# Nanobody design against bacterial shikimate kinase

A phenylalanine on a helix stands out at this site on bacterial shikimate kinase, with both CDR1 and CDR3 of the starting nanobody resting against it. Every structure here, and every gain or loss in binding, is a computed estimate rather than a measurement.

Target sequence: MAKQNIILTGFMGTGKTTVGKLLAAHLGYDFVDTDHLIEVRSGQSIPEIFREKGEAAFREMEAALACELAEKKALVISTGGRMMLDPANAKALGRTGTVFCLMATPEEILERVSRDTHIRPLLEAPDPIERIVGLMRQREEGYGRFPRLMTSGKTPAQVMADLLRMLSSEKA

Starting nanobody: EVQLQASGGGLVQAGGSLRLSCAASRSISIDWAMGWYRQAPGKQRELVASIYGNGTTYYPDSVKGRFAISRDNAENTVYLQMNSLKPEDTAVYYCNTENEYDQHFWGQGTQVTVSS

Co-folded model of the target and the binder:
């Protein structure tokens, strides 16, 4: 029982929030979305924070939140796409939580992000798949530090079941 | 806020070359895409080249083989080498960077005019 938090990281559009909410409900844990919590506490959207306060301010908010959440128990935490790529954040949250990286195919990521009117696709280029693949390659080393789970072709309930099996293996 | 300064535009005869450069006012995260867009009068702005910190590049077919983007992460600068220029390459060229939330930051434009 050394680790009582579960951290879901990965590229946008991999289902972290949907799966995270199901997992939290199943375990009787609370669910936290770090990007949402930053927006609520700051009173600004993340794009507004970047424009008005800059990237460094946003990264400080992420770091402060990582330290805060690391001191709590019984949380399922969905992180922003780059939060766990910072070694200090990964160390803090990994001290008290088990980390999983949710994966999806580039095509499925594009489909999911294109449907969200609050999140423009990262790519306004003629080939957004190629841009998504490029971003995934840039993050591959950082995400490769965590156990990965492919979500493509699975329901959220199936992904949750796989996570629960992986959690049982991590206790060994 | 990051600020981008583009330079290197000008007038050139068809078949000629130009090299554009774009310097960022501060460090750009290696994961942020950097790139070049262009806009001709009466047309929509279009991507002509992009590069990520790992060196992966993208070019649309209209410029592939003629344009080359490169990035100097230590100097926070991106370059666009434009060769075999055609009159249809005439446009205002803008440099750009894009964070992980699909938010774009634009530089001022630099005019490229290719005479026939």
């Amino acid at each position: 029982m050394a680790k009582q938090n579960i951290i879901l990281t990965g590229f946008m559009g991999t289902g972290k929030t949907t799966v995270g909410k199901l997992l939290a409900a199943h375990l009787g844990y609370d669910f936290v979305d770090t990007d949402h919590l930053i927006e609520v506490r700051s009173g600004q959207s993340i794009p507004e924070i970047f424009r008005e306060k800059g990237e460094a301010a946003f990264r400080e908010m992420e770091a402060a939140l990582a330290c805060e959440l690391a001191e709590k128990k019984a949380l399922v935490i969905s992180t922003g796409g780059r939060m766990m790529l910072d070694p200090a954040n990964a160390k803090a949250l990994g001290r008290t939580g088990t980390v999983f990286c949710l994966m999806a195919t580039p095509e499925e990521i594009l489909e999911r992000v294109s449907r969200d009117t609050h999140i423009r696709p990262l790519l306004e280029a003629p080939d957004p798949i190629e841009r998504i693949v490029g971003l995934m390659r840039q993050r591959e080393e950082g995400y490769g530090r965590f156990p990965r789970l492919m979500t493509s072709g699975k329901t959220p309930a199936q992904v949750m079941a796989d996570l629960l099996r992986m959690l049982s293996s991590e206790k060994a | 806020e990051v600020q981008l300064q583009a330079s290197g535009g000008g007038l050139v005869q068809a078949g000629g070359s130009l090299r554009l450069s774009c310097a960022a006012s501060r460090s750009i995260s290696i994961d942020w895409a950097m790139g070049w867009y262009r806009q001709a009068p009466g047309k929509q702005r279009e991507l002509v080249a992009s590069i990520y910190g790992n060196g992966t590049t993208y070019y649309p077919d209209s410029v592939k083989g003629r344009f080359a983007i490169s990035r100097d992460n230590a100097e926070n600068t991106v370059y666009l080498q434009m060769n075999s220029l055609k009159p249809e390459d005439t446009a205002v060229y803008y440099c750009n960077t894009e964070n992980e939330y699909d938010q774009h930051f634009w530089g001022q434009g630099t005019q490229v005019t290719v005479s026939s």

Numbering is sequential along each chain, not by an antibody scheme, and residues are the nanobody's unless identified as the target's. Each candidate is made from, and compared with, the parent sequence, meaning the best design so far.

## 1. Y101D/D102N

Y101D/D102N has diminished predicted affinity versus the parent sequence. In CDR3, Y101 hydrogen-bonds to target D35 and lies against target I46, F50 and F58, while D102 touches target P121. The candidate cannot be placed reliably, but an aspartate at 101 plausibly suits neither the acidic neighbor nor the hydrophobic ones.

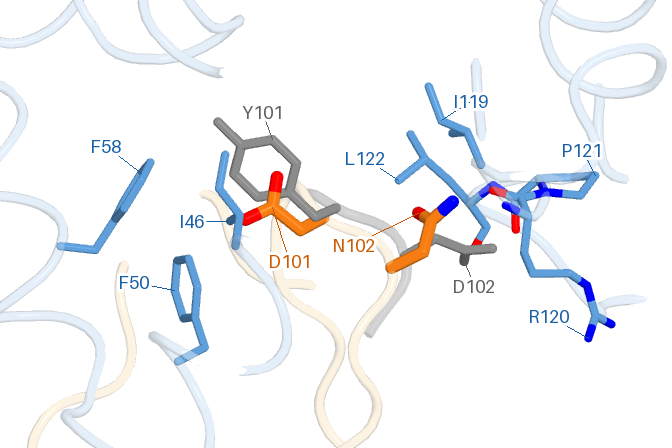
Y101D/D102N is laid onto the parent pose near target I46, F50, F58 and P121, with old side chains gray, new ones orange and target residues blue. Throughout, dashed lines are the polar contacts of just the one model drawn; the text follows the consensus of the predictions, so the two can differ.

## 2. Y52D/Y58Q/E100R

The Y52D/Y58Q/E100R variant is expected to bind more weakly than the parent sequence. It removes CDR2 rings that cover target G134, L135 and Q138 (Y52) and target D127 and E130 (Y58). It also reverses the charge of E100, the CDR3 partner of target R59. No dependable pose emerges to show which loss matters.

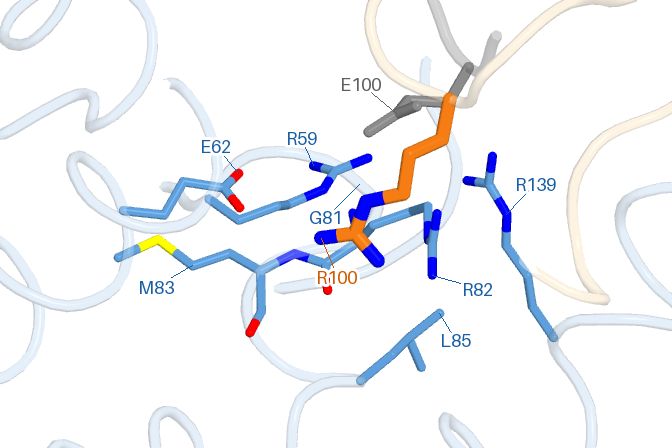
E100R is overlaid on the parent pose near target R59, R82 and R139.

## 3. E98F/H104D

Against the target, the E98F/H104D form is predicted to perform far better than the parent sequence. In CDR3, F98 trades a salt bridge with target R131 for packing against target R131 and L135. D104 takes over that bridge and touches target P121, where histidine had no lasting contact. Together they seem to add nonpolar contact while keeping the arginine paired.

The pose also shifts: framework Y37 reaches target P126 and D127, and D31 pairs with target R59 but loses its backbone hydrogen bond to target Q138. Both changes carry forward.

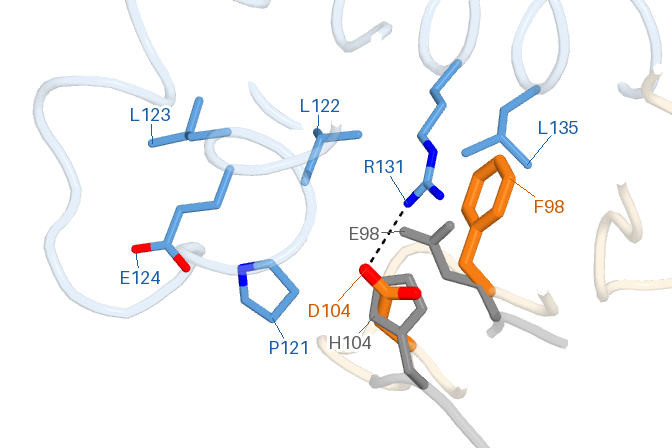
E98F/H104D is shown with target P121, R131 and L135.

## 4. F98V/Y101G

F98V/Y101G leaves computed affinity far below that of the parent sequence. Valine has less reach toward target R131 and L135, and glycine offers no side chain to target D35, I46, F50 or F58. Lost aromatic packing is a likely cause, though the pose is uncertain.

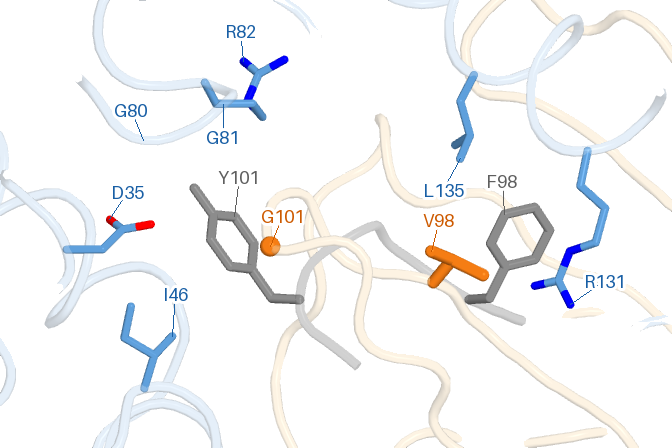
F98V/Y101G is shown with target D35, I46, R131 and L135.

## 5. D31T/E100Y

The D31T/E100Y variant is predicted to bind much more weakly than the parent sequence. D31 in CDR1 forms salt bridges with target R59 and R82, and E100 now pairs with target R139. Neutral replacements would forfeit these bridges, and the candidate finds no reliable placement.

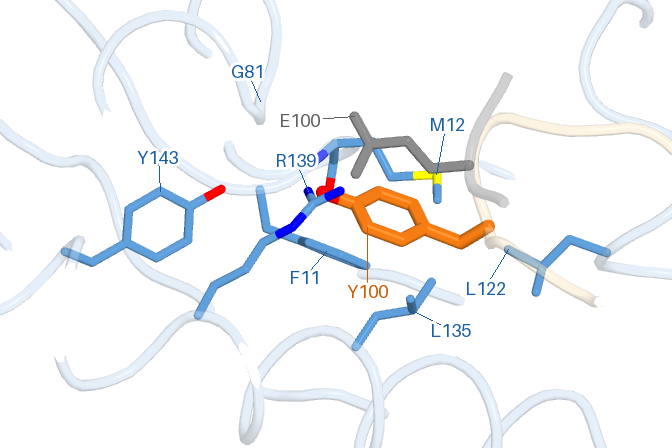
E100Y is laid onto the parent pose beside target F11, M12 and R139.

## 6. D31Q/E100I

Against the target, the D31Q/E100I form is modelled as performing far worse than the parent sequence. The same acids give way to an amide and a branched hydrocarbon, again without a trustworthy pose. The target's arginines appear to need negative charge at one or both positions.

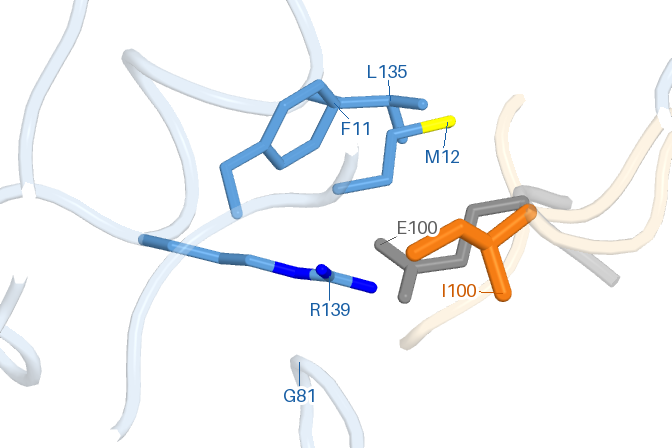
E100I is overlaid on the parent pose near target F11, M12 and R139.

## 7. S29H/D31W/W32M

With S29H/D31W/W32M, predicted affinity falls sharply from that of the parent sequence. In CDR1, S29 and W32 hydrogen-bond to target E55, and W32 leans on target F50. The changes put these contacts at risk and replace the charge of D31 with a bulky ring. The new arrangement is unresolved.

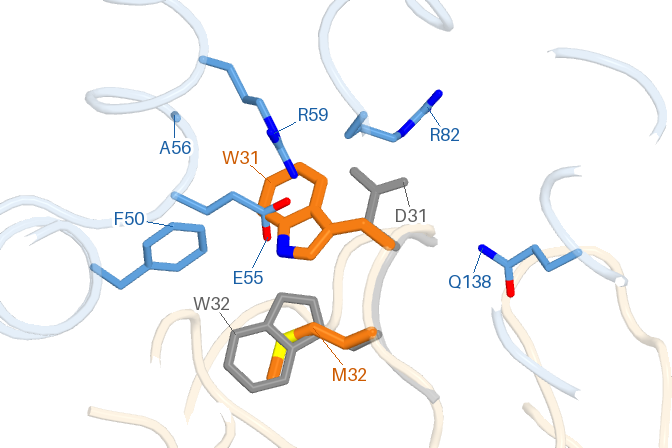
D31W/W32M is laid onto the parent pose near target F50, E55, R59 and R82.

## 8. A33G/T56N/Q103L

The A33G/T56N/Q103L variant is expected to bind more strongly than the parent sequence. In CDR3, L103 gives up glutamine's hydrogen bond to the backbone of target P47 and nestles against target P47, F50 and R51. Those rings and the arginine's aliphatic stem plausibly suit leucine.

G33 in CDR1 and N56 in CDR2, at positions previously without stable contacts, only graze target L135 and R137 respectively. D31 gains a bridge to target R139. Credit cannot be divided, and all three changes carry forward.

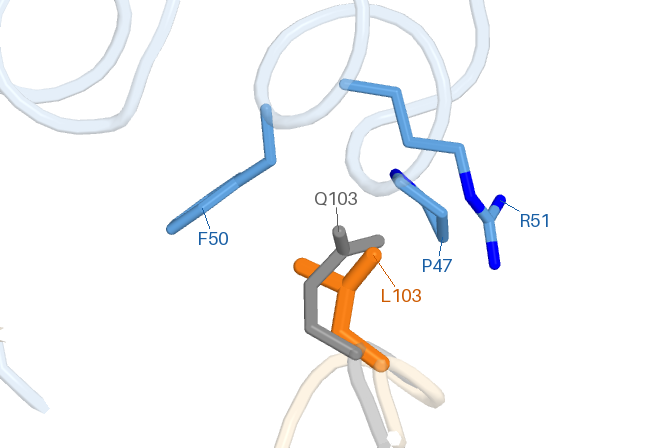
Q103L is shown with target P47, F50 and R51.

## 9. Y52K/L103F

Against the target, the Y52K/L103F form is predicted to fare far worse than the parent sequence. Y52 lies over target G134, L135 and Q138 and hydrogen-bonds to the backbone of target E130. Flexible lysine may cover this helix face poorly, or F103 may fit less well than leucine; no pose is firm enough to tell.

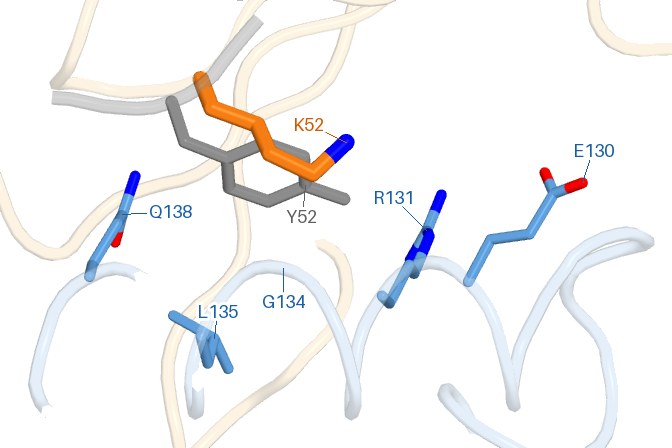
Y52K is shown with target E130, G134, L135 and Q138.

## 10. F98K/Y101S

F98K/Y101S has greatly diminished computed affinity versus the parent sequence. Lysine would bring positive charge toward target R131, and serine keeps a hydroxyl but lacks the ring that meets target I46, F50 and F58. Without a reliable pose, both explanations remain inferences.

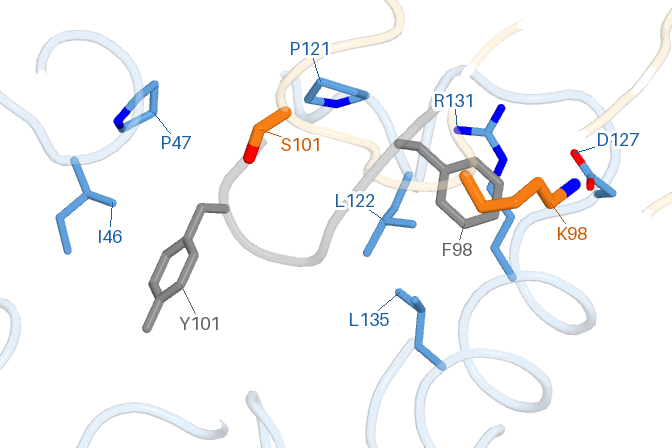
F98K/Y101S is overlaid on the parent pose near target I46, R131 and L135.

## 11. Y52R/L103F

The Y52R/L103F variant is expected to show much weaker binding than the parent sequence. R52 still touches target G134 and Q138 but loses target L135 and the hydrogen bond to target E130. F103 keeps target P47 and F50 but not R51. G53 and N54 also release target Q138, and D31 releases target R59. New contact between D102 and target L122 apparently cannot compensate.

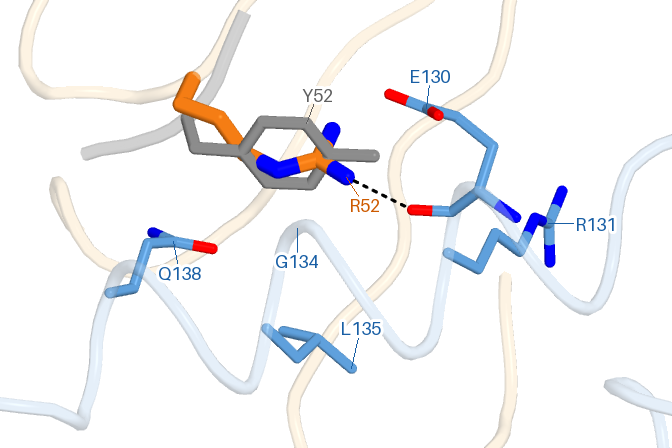
Y52R is shown with target E130, G134, L135 and Q138.

## 12. G53D/F98L/D102E

Against the target, the G53D/F98L/D102E form is computed to perform far worse than the parent sequence. In CDR2, the backbone of G53 hydrogen-bonds to target Q138, which an added side chain could disturb. Leucine removes the ring beside target R131, and glutamate lengthens the acid paired with target R120. The pose is uncertain, leaving the cause open.

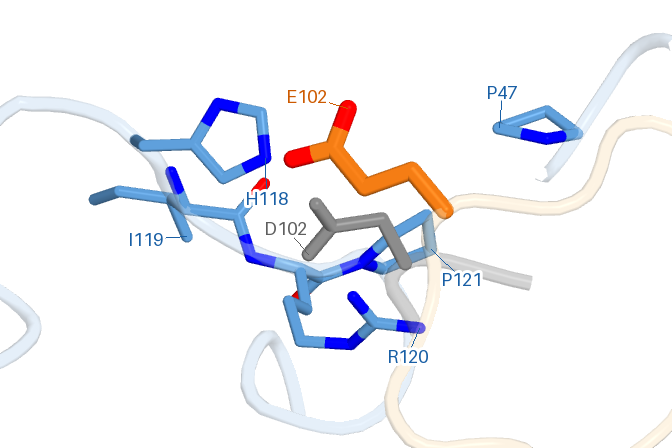
D102E is shown with target I119, R120 and P121.

## 13. N54Y/Y58R/F98W

N54Y/Y58R/F98W puts predicted affinity far below that of the parent sequence. Y54 stays against target Q138. R58 gains a salt bridge with target E130 but approaches the like charge of target R137, while W98 keeps target R131 and loses L135. These mixed effects do not clearly explain so large a drop.

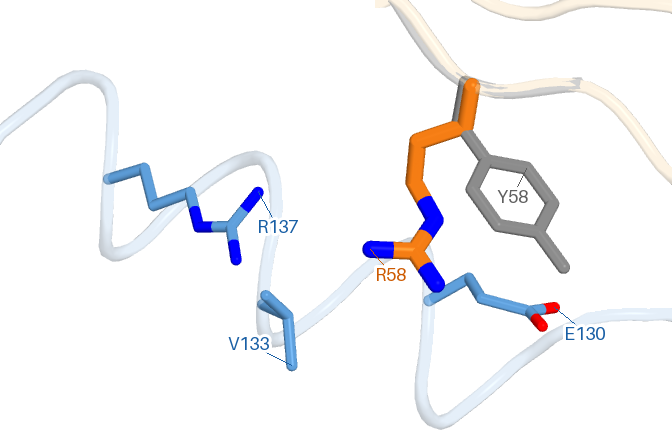
Y58R is shown with target E130, V133 and R137.

## 14. G53E/Y101E/L103M

The G53E/Y101E/L103M variant is predicted to bind far more weakly than the parent sequence. E53 retains the backbone bond to target Q138, and M103 rests on target I46, P47 and F50. E101 loses the tyrosine's packing and sits near the target acids D35 and E62; it pairs with target R59, which D31 relinquishes. Repulsion and lost packing probably contribute.

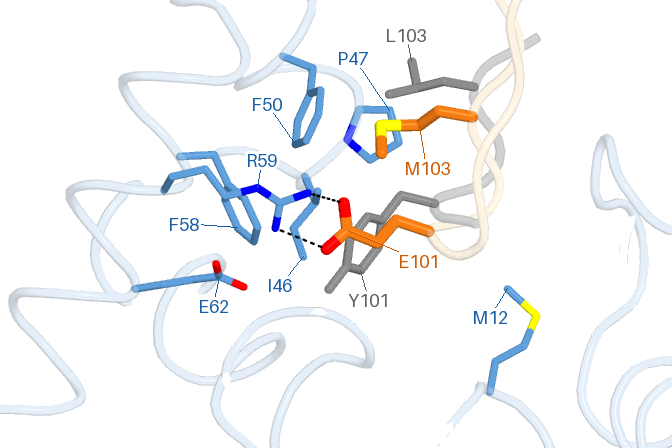
Y101E/L103M is shown with target I46, P47, F50, R59 and E62.

## 15. I30D/D102F

Against the target, the I30D/D102F form is predicted to perform better than the parent sequence. F102 abandons the salt bridge with target R120 and enters a hydrophobic cluster of target M12, V113, L122, L123 and I132, where burying a ring may outweigh the lost charge pair.

In CDR1, D30 makes a backbone hydrogen bond to target Q138, which isoleucine only brushed. E100 also gains contact with target F11 and the backbone of target G81. Either change could be responsible, and both are kept.

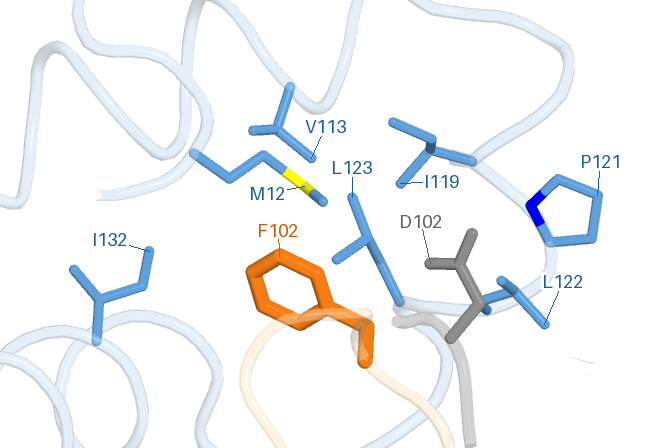
D102F is shown with target M12, V113, L122, L123 and I132.

## What the target wants

The best design overall is candidate 15, carrying I30D/A33G/T56N/E98F/D102F/Q103L/H104D. It is predicted to bind far better than the starting nanobody, with a confidently modelled interface.

Final sequence: EVQLQASGGGLVQAGGSLRLSCAASRSISDDWGMGWYRQAPGKQRELVASIYGNGNTYYPDSVKGRFAISRDNAENTVYLQMNSLKPEDTAVYYCNTFNEYFLDFWGQGTQVTVSS

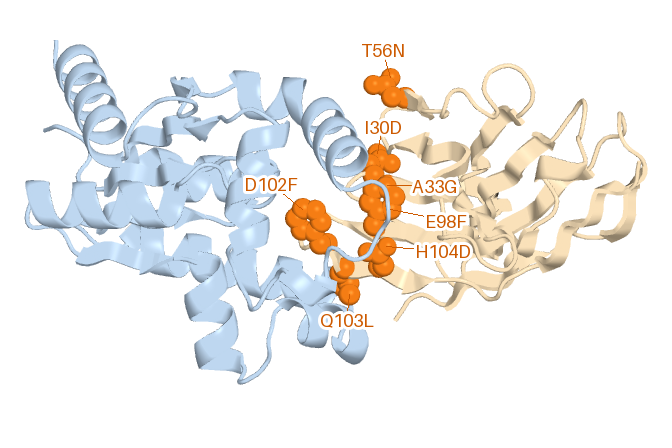
The final complex shows the target in pale blue and the nanobody in pale orange, with side chains that differ from the start as orange spheres.

The predictions favor a largely hydrophobic CDR3: phenylalanine at 98 against target R131, tyrosine at 101 between target D35 and F50, phenylalanine at 102 in the nonpolar cluster, and leucine at 103 on target P47 and F50. They also favor acids at 31, 100 and 104 to meet the target's arginines, W32 against target F50, and Y52 and G53 along the target helix bearing G134 and Q138.

They disfavor candidates that neutralize 31 and 100 together, shrink or charge 101, put a charge at 52, or replace F98. Because every candidate combines changes, these preferences are firmer for the combinations than for any single position.